# Minibinder design against the hydrogenase 3 maturation endopeptidase HyCI

The starting design was a 94-residue minibinder that laid two helices against a mostly helical patch of its target, the endopeptidase HyCI. All structures and outcomes here were computed, and none was checked by experiment.

Target sequence: MLELLKNRLKGKVLILGVGNPLRGDDGAGPYLIEQLNGKIDAALLDCGEVPENFLGKIVQLRPDTILIIETVHLGASPGAAAIIDVDAFDRTSYSTHHASLRLFMNYLKIEIGAEVFVLGIQPKKTEFGMKISNEVKKTLSILKDILIKYEGMVLTLGL

Starting binder sequence: EDEDEEEEEEEEEEEEEEELKEFILKLIFYMLRSYRQAMESANPEERKEAIKKFLKFLELVYDFVEDLDDDLKDLVEDIYEDVYEELEEEEEEE

Modelled complex:
């Protein structure tokens, strides 16, 4: 995991948090973006459930790498994580609700030539009103530390 | 009750399909505007690149609309034909 992620984060990096913070573990992406804010040089976007609303921003930014943080049912224990390319994403998720994300990823690859991939986290509970589970929080804490280490902010004066 | 659960699943699938259709249409308009702006270039190679990129995008979208919505399928086919004709015109200038 660590080495795979390190080798994929090249050039100008944009990290997208996708999900609904009101639905337990489905808030994992937005939560991680909040935890990274002000601590990392990579660009950060909290997309909520509608990453397509940020397409204009993303294209203007012209990142070299786009990392999407989202919960994905991996058939694994809660908190398990995997790096998923768009082609492998089709094999691991077979529902219409992921079609929009596949289209989003492929569109950005075509439009700006970016490397686009998902860090999928296996959720435990996603019911409305629930908090993020301990298993997913542990994974997010590890990811936060990894991302700060490899994309950490160079301290500049004052601001 | 089983009827309520089955009905909810059908409503969720229909909502997801409508959201996908709306997203596809949004992307088509965004790419069309980007294409039109690029075609204003005086550089033939830049115009050819814009045409090829738009055709590649339309091929991508066709895979999603082919079994999803006949109106979107027809729209994509119509745009593809128009853009393909533009490629032929640009290649004749060579």
């Amino acid at each position: 995991m660590l080495e795979l992620l390190k080798n994929r984060l090249k050039g100008k990096v944009l990290i997208l948090g996708v999900g609904n913070p009101l639905r337990g573990d489905d808030g994992a992406g937005p939560y991680l973006i909040e935890q990274l804010n002000g601590k990392i040089d990579a660009a950060l976007l909290d997309c909520g459930e509608v990453p397509e609303n940020f397409l204009g921003k993303i294209v203007q930014l012209r990142p070299d790498t786009i990392l999407i943080i989202e919960t994905v049912h991996l058939g694994a224990s809660p908190g398990a994580a995997a790096i998923i390319d768009v082609d492998a994403f089709d094999r691991t998720s077979y529902s219409t609700h992921h079609a929009s994300l596949r289209l989003f990823m492929n569109y950005l690859k075509i439009e700006i030539g970016a490397e686009v991939f998902v860090l999928g986290i296996q959720p435990k509970k996603t019911e409305f009103g629930m908090k993020i589970s301990n298993e997913v929080k542990k994974t997010l804490s590890i990811l936060k530390d990894i991302l700060i280490k490899y994309e950490g902010m160079v301290l500049t004066l004052g601001l | 009750e089983d009827e309520d659960e089955e009905e909810e699943e059908e409503e969720e699938e229909e909502e997801e399909e409508e959201e996908l259709k709306e997203f596809i249409l949004k992307l088509i308009f965004y790419m069309l505007r980007s294409y039109r702006q690029a075609m204003e270039s005086a550089n033939p190679e830049e115009r050819k690149e814009a045409i090829k990129k738009f055709l590649k995008f339309l091929e991508l979208v066709y895979d999603f609309v082919e079994d999803l919505d006949d109106d979107l399928k027809d729209l994509v086919e119509d745009i593809y034909e128009d853009v393909y004709e533009e490629l032929e015109e640009e290649e004749e200038e060579e």

On the binder's first helix, Leu20, Phe23, Leu27, Tyr30 and Met31 covered a largely nonpolar target surface that included Leu103 and Tyr107. On the second, Lys56, Phe57, Leu60 and Phe64 followed the target helix between Ala99 and Ile110. At opposite ends of the site, binder Glu16 and Lys53 hydrogen-bonded to the backbone of target His97 and Glu111, respectively.

## Phe23Ser

The first trial put serine in place of binder Phe23, whose ring lay against target Glu52, Leu55, Ser100, Leu103 and Phe104. The variant ranked worse than the starting design. It had no reliable pose, probably because a small polar side chain left this hydrophobic pocket unfilled.

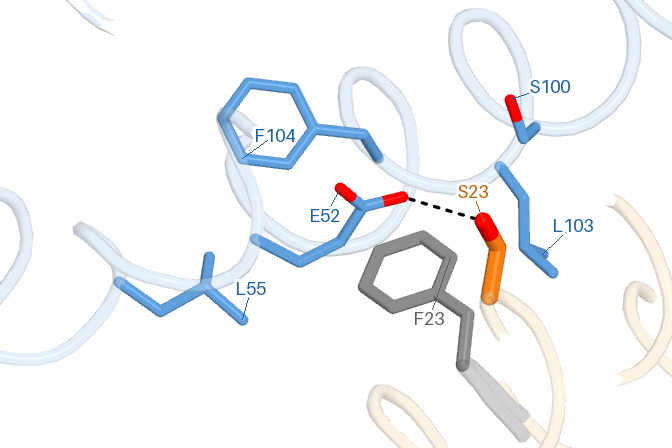
Phe23Ser beside target Glu52, Leu55, Ser100, Leu103 and Phe104, with the old side chain in gray, the new one in orange and target residues in blue. Throughout, dashed lines are the polar contacts of just the one model drawn; the discussion ignores those that don't recur across predictions.

## Lys56Arg

Binder Lys56, on the second helix, rested against target Ile110 and was changed to arginine. The predicted effect was neutral. Arginine kept the same contact, presumably through the carbon stretch that both side chains share.

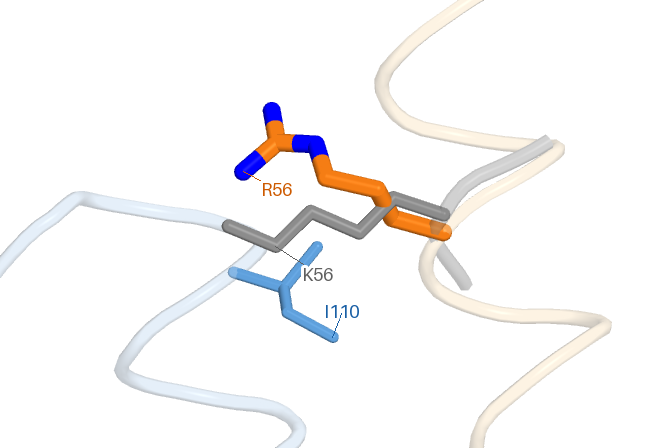
Lys56Arg next to target Ile110.

## Lys53Asn

Asparagine replaced binder Lys53, the second helix's hydrogen-bond donor to the backbone of target Glu111. The result was a large predicted loss. The binder could no longer be placed with confidence, and asparagine may have been too short to make the bond.

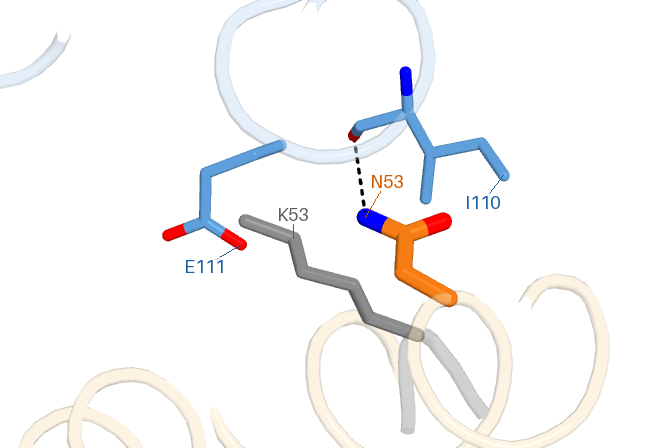
Lys53Asn with target Ile110 and Glu111.

## Lys56Thr

This trial shortened binder Lys56, the neighbor of target Ile110, to threonine. The ranking stayed about level, so the substitution was not kept. Threonine still touched Ile110, while binder Ile24, Tyr30 and Phe57 picked up contacts with target Leu103, Leu55 and Ile110, respectively. Neither length nor charge seemed important at position 56.

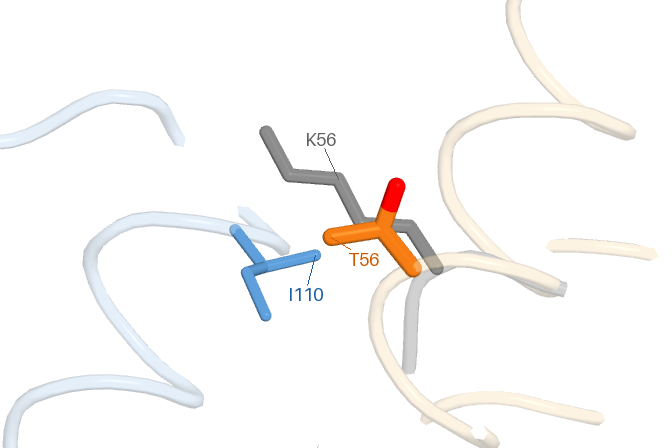
Lys56Thr alongside target Ile110.

## Lys53Asp

Here aspartate reversed the charge of binder Lys53, which bonded to the target's Glu111 backbone. This was expected to hurt badly. No dependable pose emerged. Since neutral asparagine also fared poorly, the likely shared cause was the loss of a long, positive hydrogen-bond donor, although repulsion from Glu111 could have contributed here.

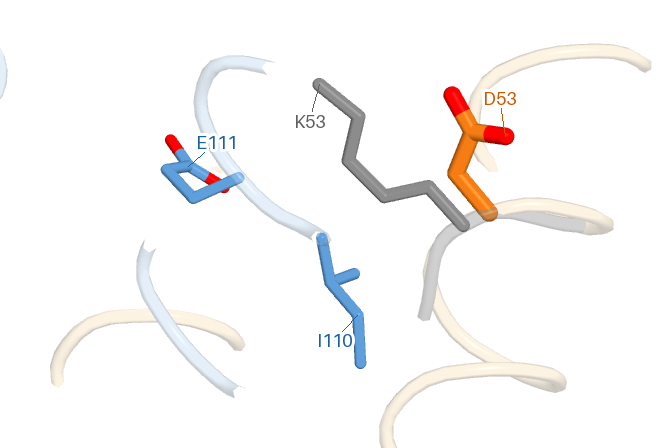
Lys53Asp, laid onto the earlier design's pose, near target Ile110 and Glu111.

## Leu27Phe

Binder Leu27 sat on the first helix against target Leu103 and Tyr107, and was enlarged to phenylalanine. The design ranked worse. Its placement became uncertain, suggesting that a rigid ring did not fit the space leucine had occupied.

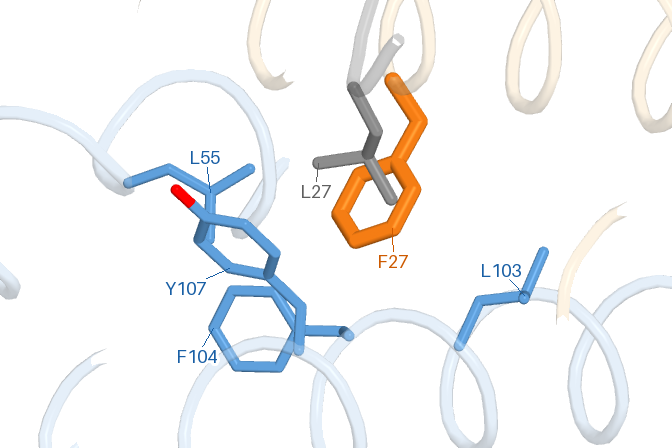
Leu27Phe among target Leu55, Leu103, Phe104 and Tyr107.

## Ser34Ile

Further along the first helix, binder Ser34 only grazed target Glu111 before being replaced by isoleucine. The predicted effect was strongly negative. No convincing complex was found. Serine's faint contact did little to explain this, though a branched, nonpolar group may have crowded the charged edge of the site.

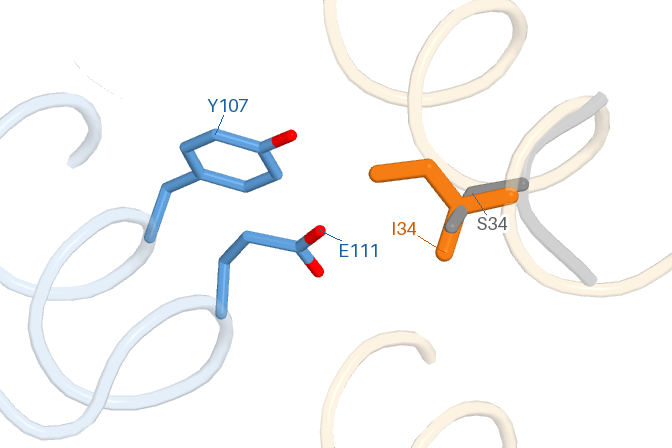
Ser34Ile, superimposed on the earlier design's pose, with target Tyr107 and Glu111.

## Met31Tyr

Tyrosine was tried in place of binder Met31, which leaned on target Tyr107 from the first helix. A large predicted loss followed. The variant lacked a trustworthy pose, perhaps because a stiff ring could not mold itself around Tyr107 as methionine could.

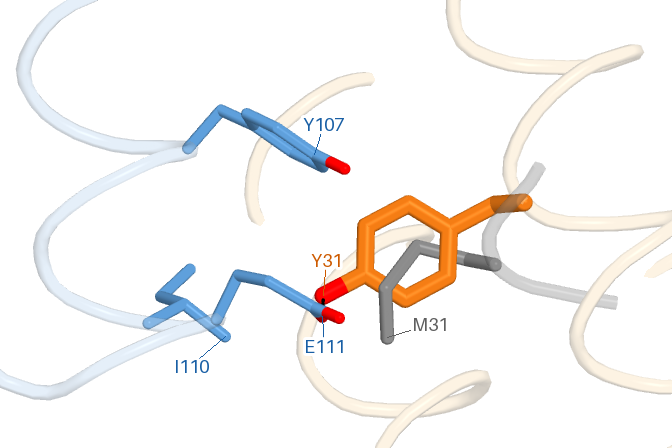
Met31Tyr near target Tyr107, Ile110 and Glu111.

## Phe57Ile

Binder Phe57 met target Tyr107 from the second helix and was changed to isoleucine. This gave a predicted gain and became the best design so far. Ile57 touched both Tyr107 and Ile110. On the first helix, binder Lys26 gained packing and a salt bridge with target Glu52, and Tyr30 reached target Leu55. The smaller, branched side chain may have let both helices settle more closely.

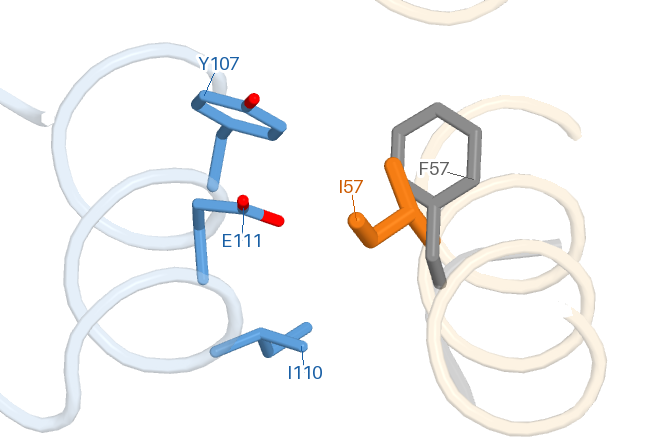
Phe57Ile with target Tyr107, Ile110 and Glu111.

## Leu60His on the Phe57Ile design

Histidine replaced binder Leu60, which in this design lay on target Leu103 and Asn106. It ranked worse than the best design so far. His60 retained only Asn106, and binder Leu27 also lost Leu103. New contacts from binder Leu20, Ile24 and Lys53 to target Thr96, Leu103 and Ile110, respectively, did not compensate. A polar ring was probably a poor cover for Leu103.

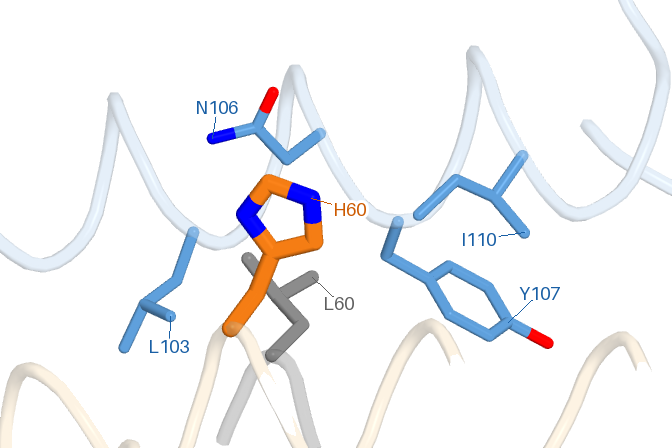
Leu60His facing target Leu103, Asn106, Tyr107 and Ile110.

## Glu19Arg

Binder Glu19, on the first helix, made only glancing contact with target Ser100 and was exchanged for arginine. The substitution was expected to help, and was carried forward with Phe57Ile. Arg19 hydrogen-bonded to the backbone of target Glu49, and binder Phe23 gained contact with target Leu55, although the recently acquired Lys26 and Tyr30 contacts disappeared. A long, positive side chain likely suited the acidic surroundings of Glu49 and Glu52 better than another carboxylate.

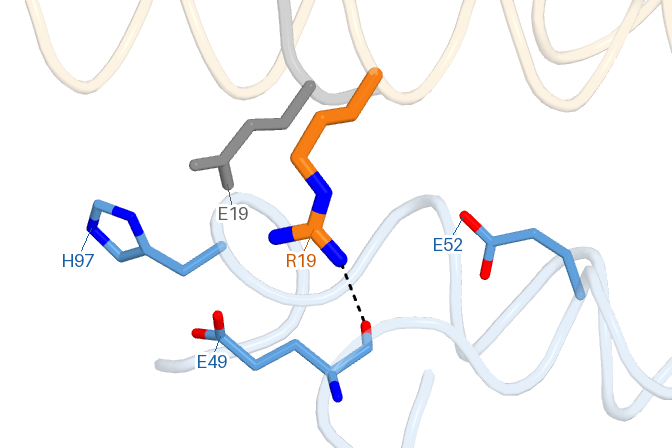
Glu19Arg near target Glu49, Glu52 and His97.

## Tyr30Met

Binder Tyr30, by then lying against target Gly56 and Tyr107, was changed to methionine. The predicted effect was positive, and Glu19Arg/Tyr30Met/Phe57Ile became the best design so far. Met30 merely brushed target Leu55 and Tyr107, and binder Glu16 lost its hydrogen bond to target His97. The contacts therefore did not explain the gain, though relief of crowding was one possibility.

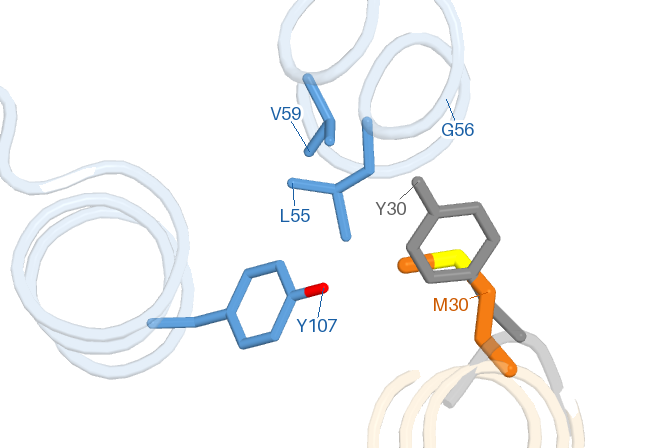
Tyr30Met with target Leu55, Gly56, Val59 and Tyr107.

## Leu60His on the Glu19Arg/Tyr30Met/Phe57Ile design

Histidine was tried again at binder Leu60, which now spanned target Leu103, Asn106, Tyr107 and Ile110. This time the variant ranked far worse. His60 touched only Asn106, adding a hydrogen bond to it. Binder Ser34 gained a hydrogen bond to target Glu111, and Leu20 shifted from target Ala99 to Thr96, but Arg19 lost both its Glu49 bond and a salt bridge to target Glu52. The new polar contacts apparently could not replace leucine's packing, and leucine may have had more to lose in this design.

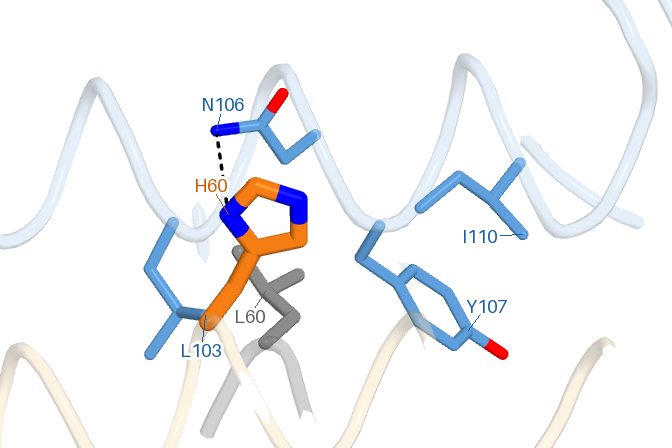
Leu60His in the Glu19Arg/Tyr30Met/Phe57Ile design, with target Leu103, Asn106, Tyr107 and Ile110.

## Glu17Arg

Arginine replaced binder Glu17, a first-helix residue that scarcely reached target Thr96. There was no appreciable predicted change, and the substitution was dropped. Arg17 found no lasting partner on the target, which suggested that positive charge was useful only where it could reach one.

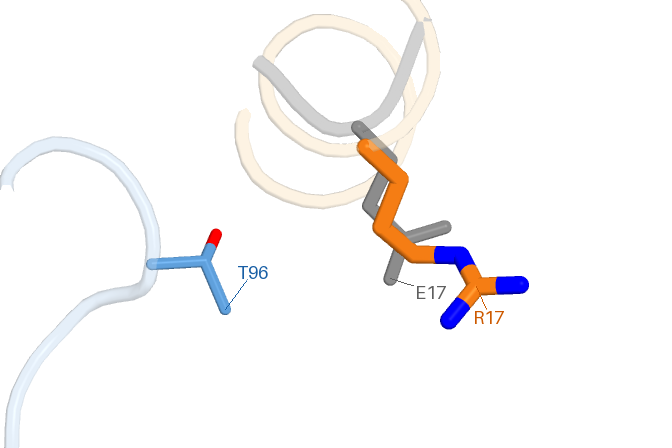
Glu17Arg beside target Thr96.

## Phe23Tyr

This substitution added a hydroxyl to binder Phe23, in its pocket of target Glu52, Leu55, Ser100, Leu103 and Phe104. The predicted loss was large. Tyr23 kept most of the packing but traded its packing on Phe104 for a hydrogen bond to that residue's backbone, while binder Arg19 lost its links to target Glu49 and Glu52. Accommodating the hydroxyl may have displaced the helix. Together with serine, this pointed to a pocket that preferred a large, wholly nonpolar side chain.

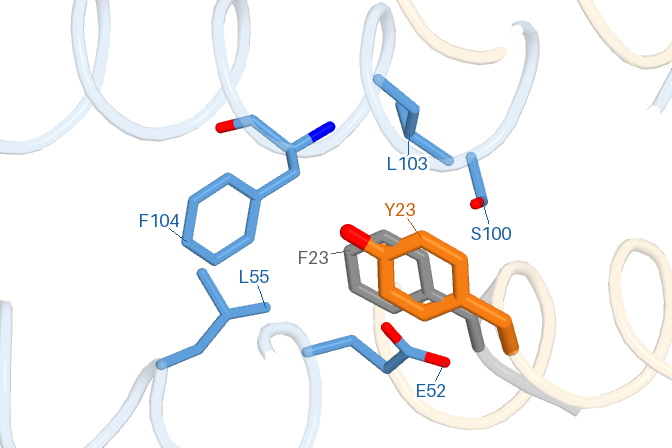
Phe23Tyr among target Glu52, Leu55, Ser100, Leu103 and Phe104.

## The resulting design

The best design overall was Glu19Arg/Tyr30Met/Phe57Ile. It ranked far better than the start and had a confidently predicted interface.

Final binder sequence: EDEDEEEEEEEEEEEEEERLKEFILKLIFMMLRSYRQAMESANPEERKEAIKKFLKILELVYDFVEDLDDDLKDLVEDIYEDVYEELEEEEEEE

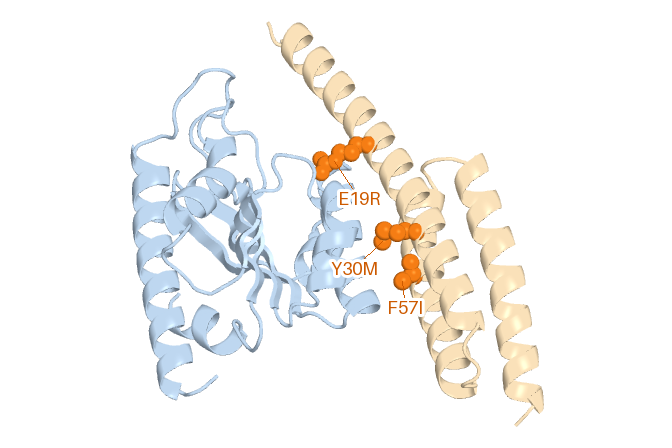
The whole final complex, with the target in pale blue, the binder in pale orange and the side chains that differ from the start as orange spheres.

## What HyCI wants from a binder

The predictions favored a closely fitted hydrophobic core. Binder Phe23 filled the pocket around target Leu55, Leu103 and Phe104, while Leu27, Met31, Ile57 and Leu60 covered the stripe formed by target Leu103, Tyr107 and Ile110. Methionine at 30 and isoleucine at 57 were preferred to the original aromatic rings. Binder Glu16, Leu20 and Phe64 completed the interface but were never varied.

At the edges, the predictions favored long, positive side chains within reach of a partner: binder Arg19 for target Glu49 and Glu52, and Lys53 for the backbone of target Glu111. Binder positions 17 and 56 tolerated the substitutions tried. The changes to avoid were aromatic rings at 27 and 31, isoleucine at 34, short side chains at 53, and polar groups at 23 and 60, even when they added a hydrogen bond.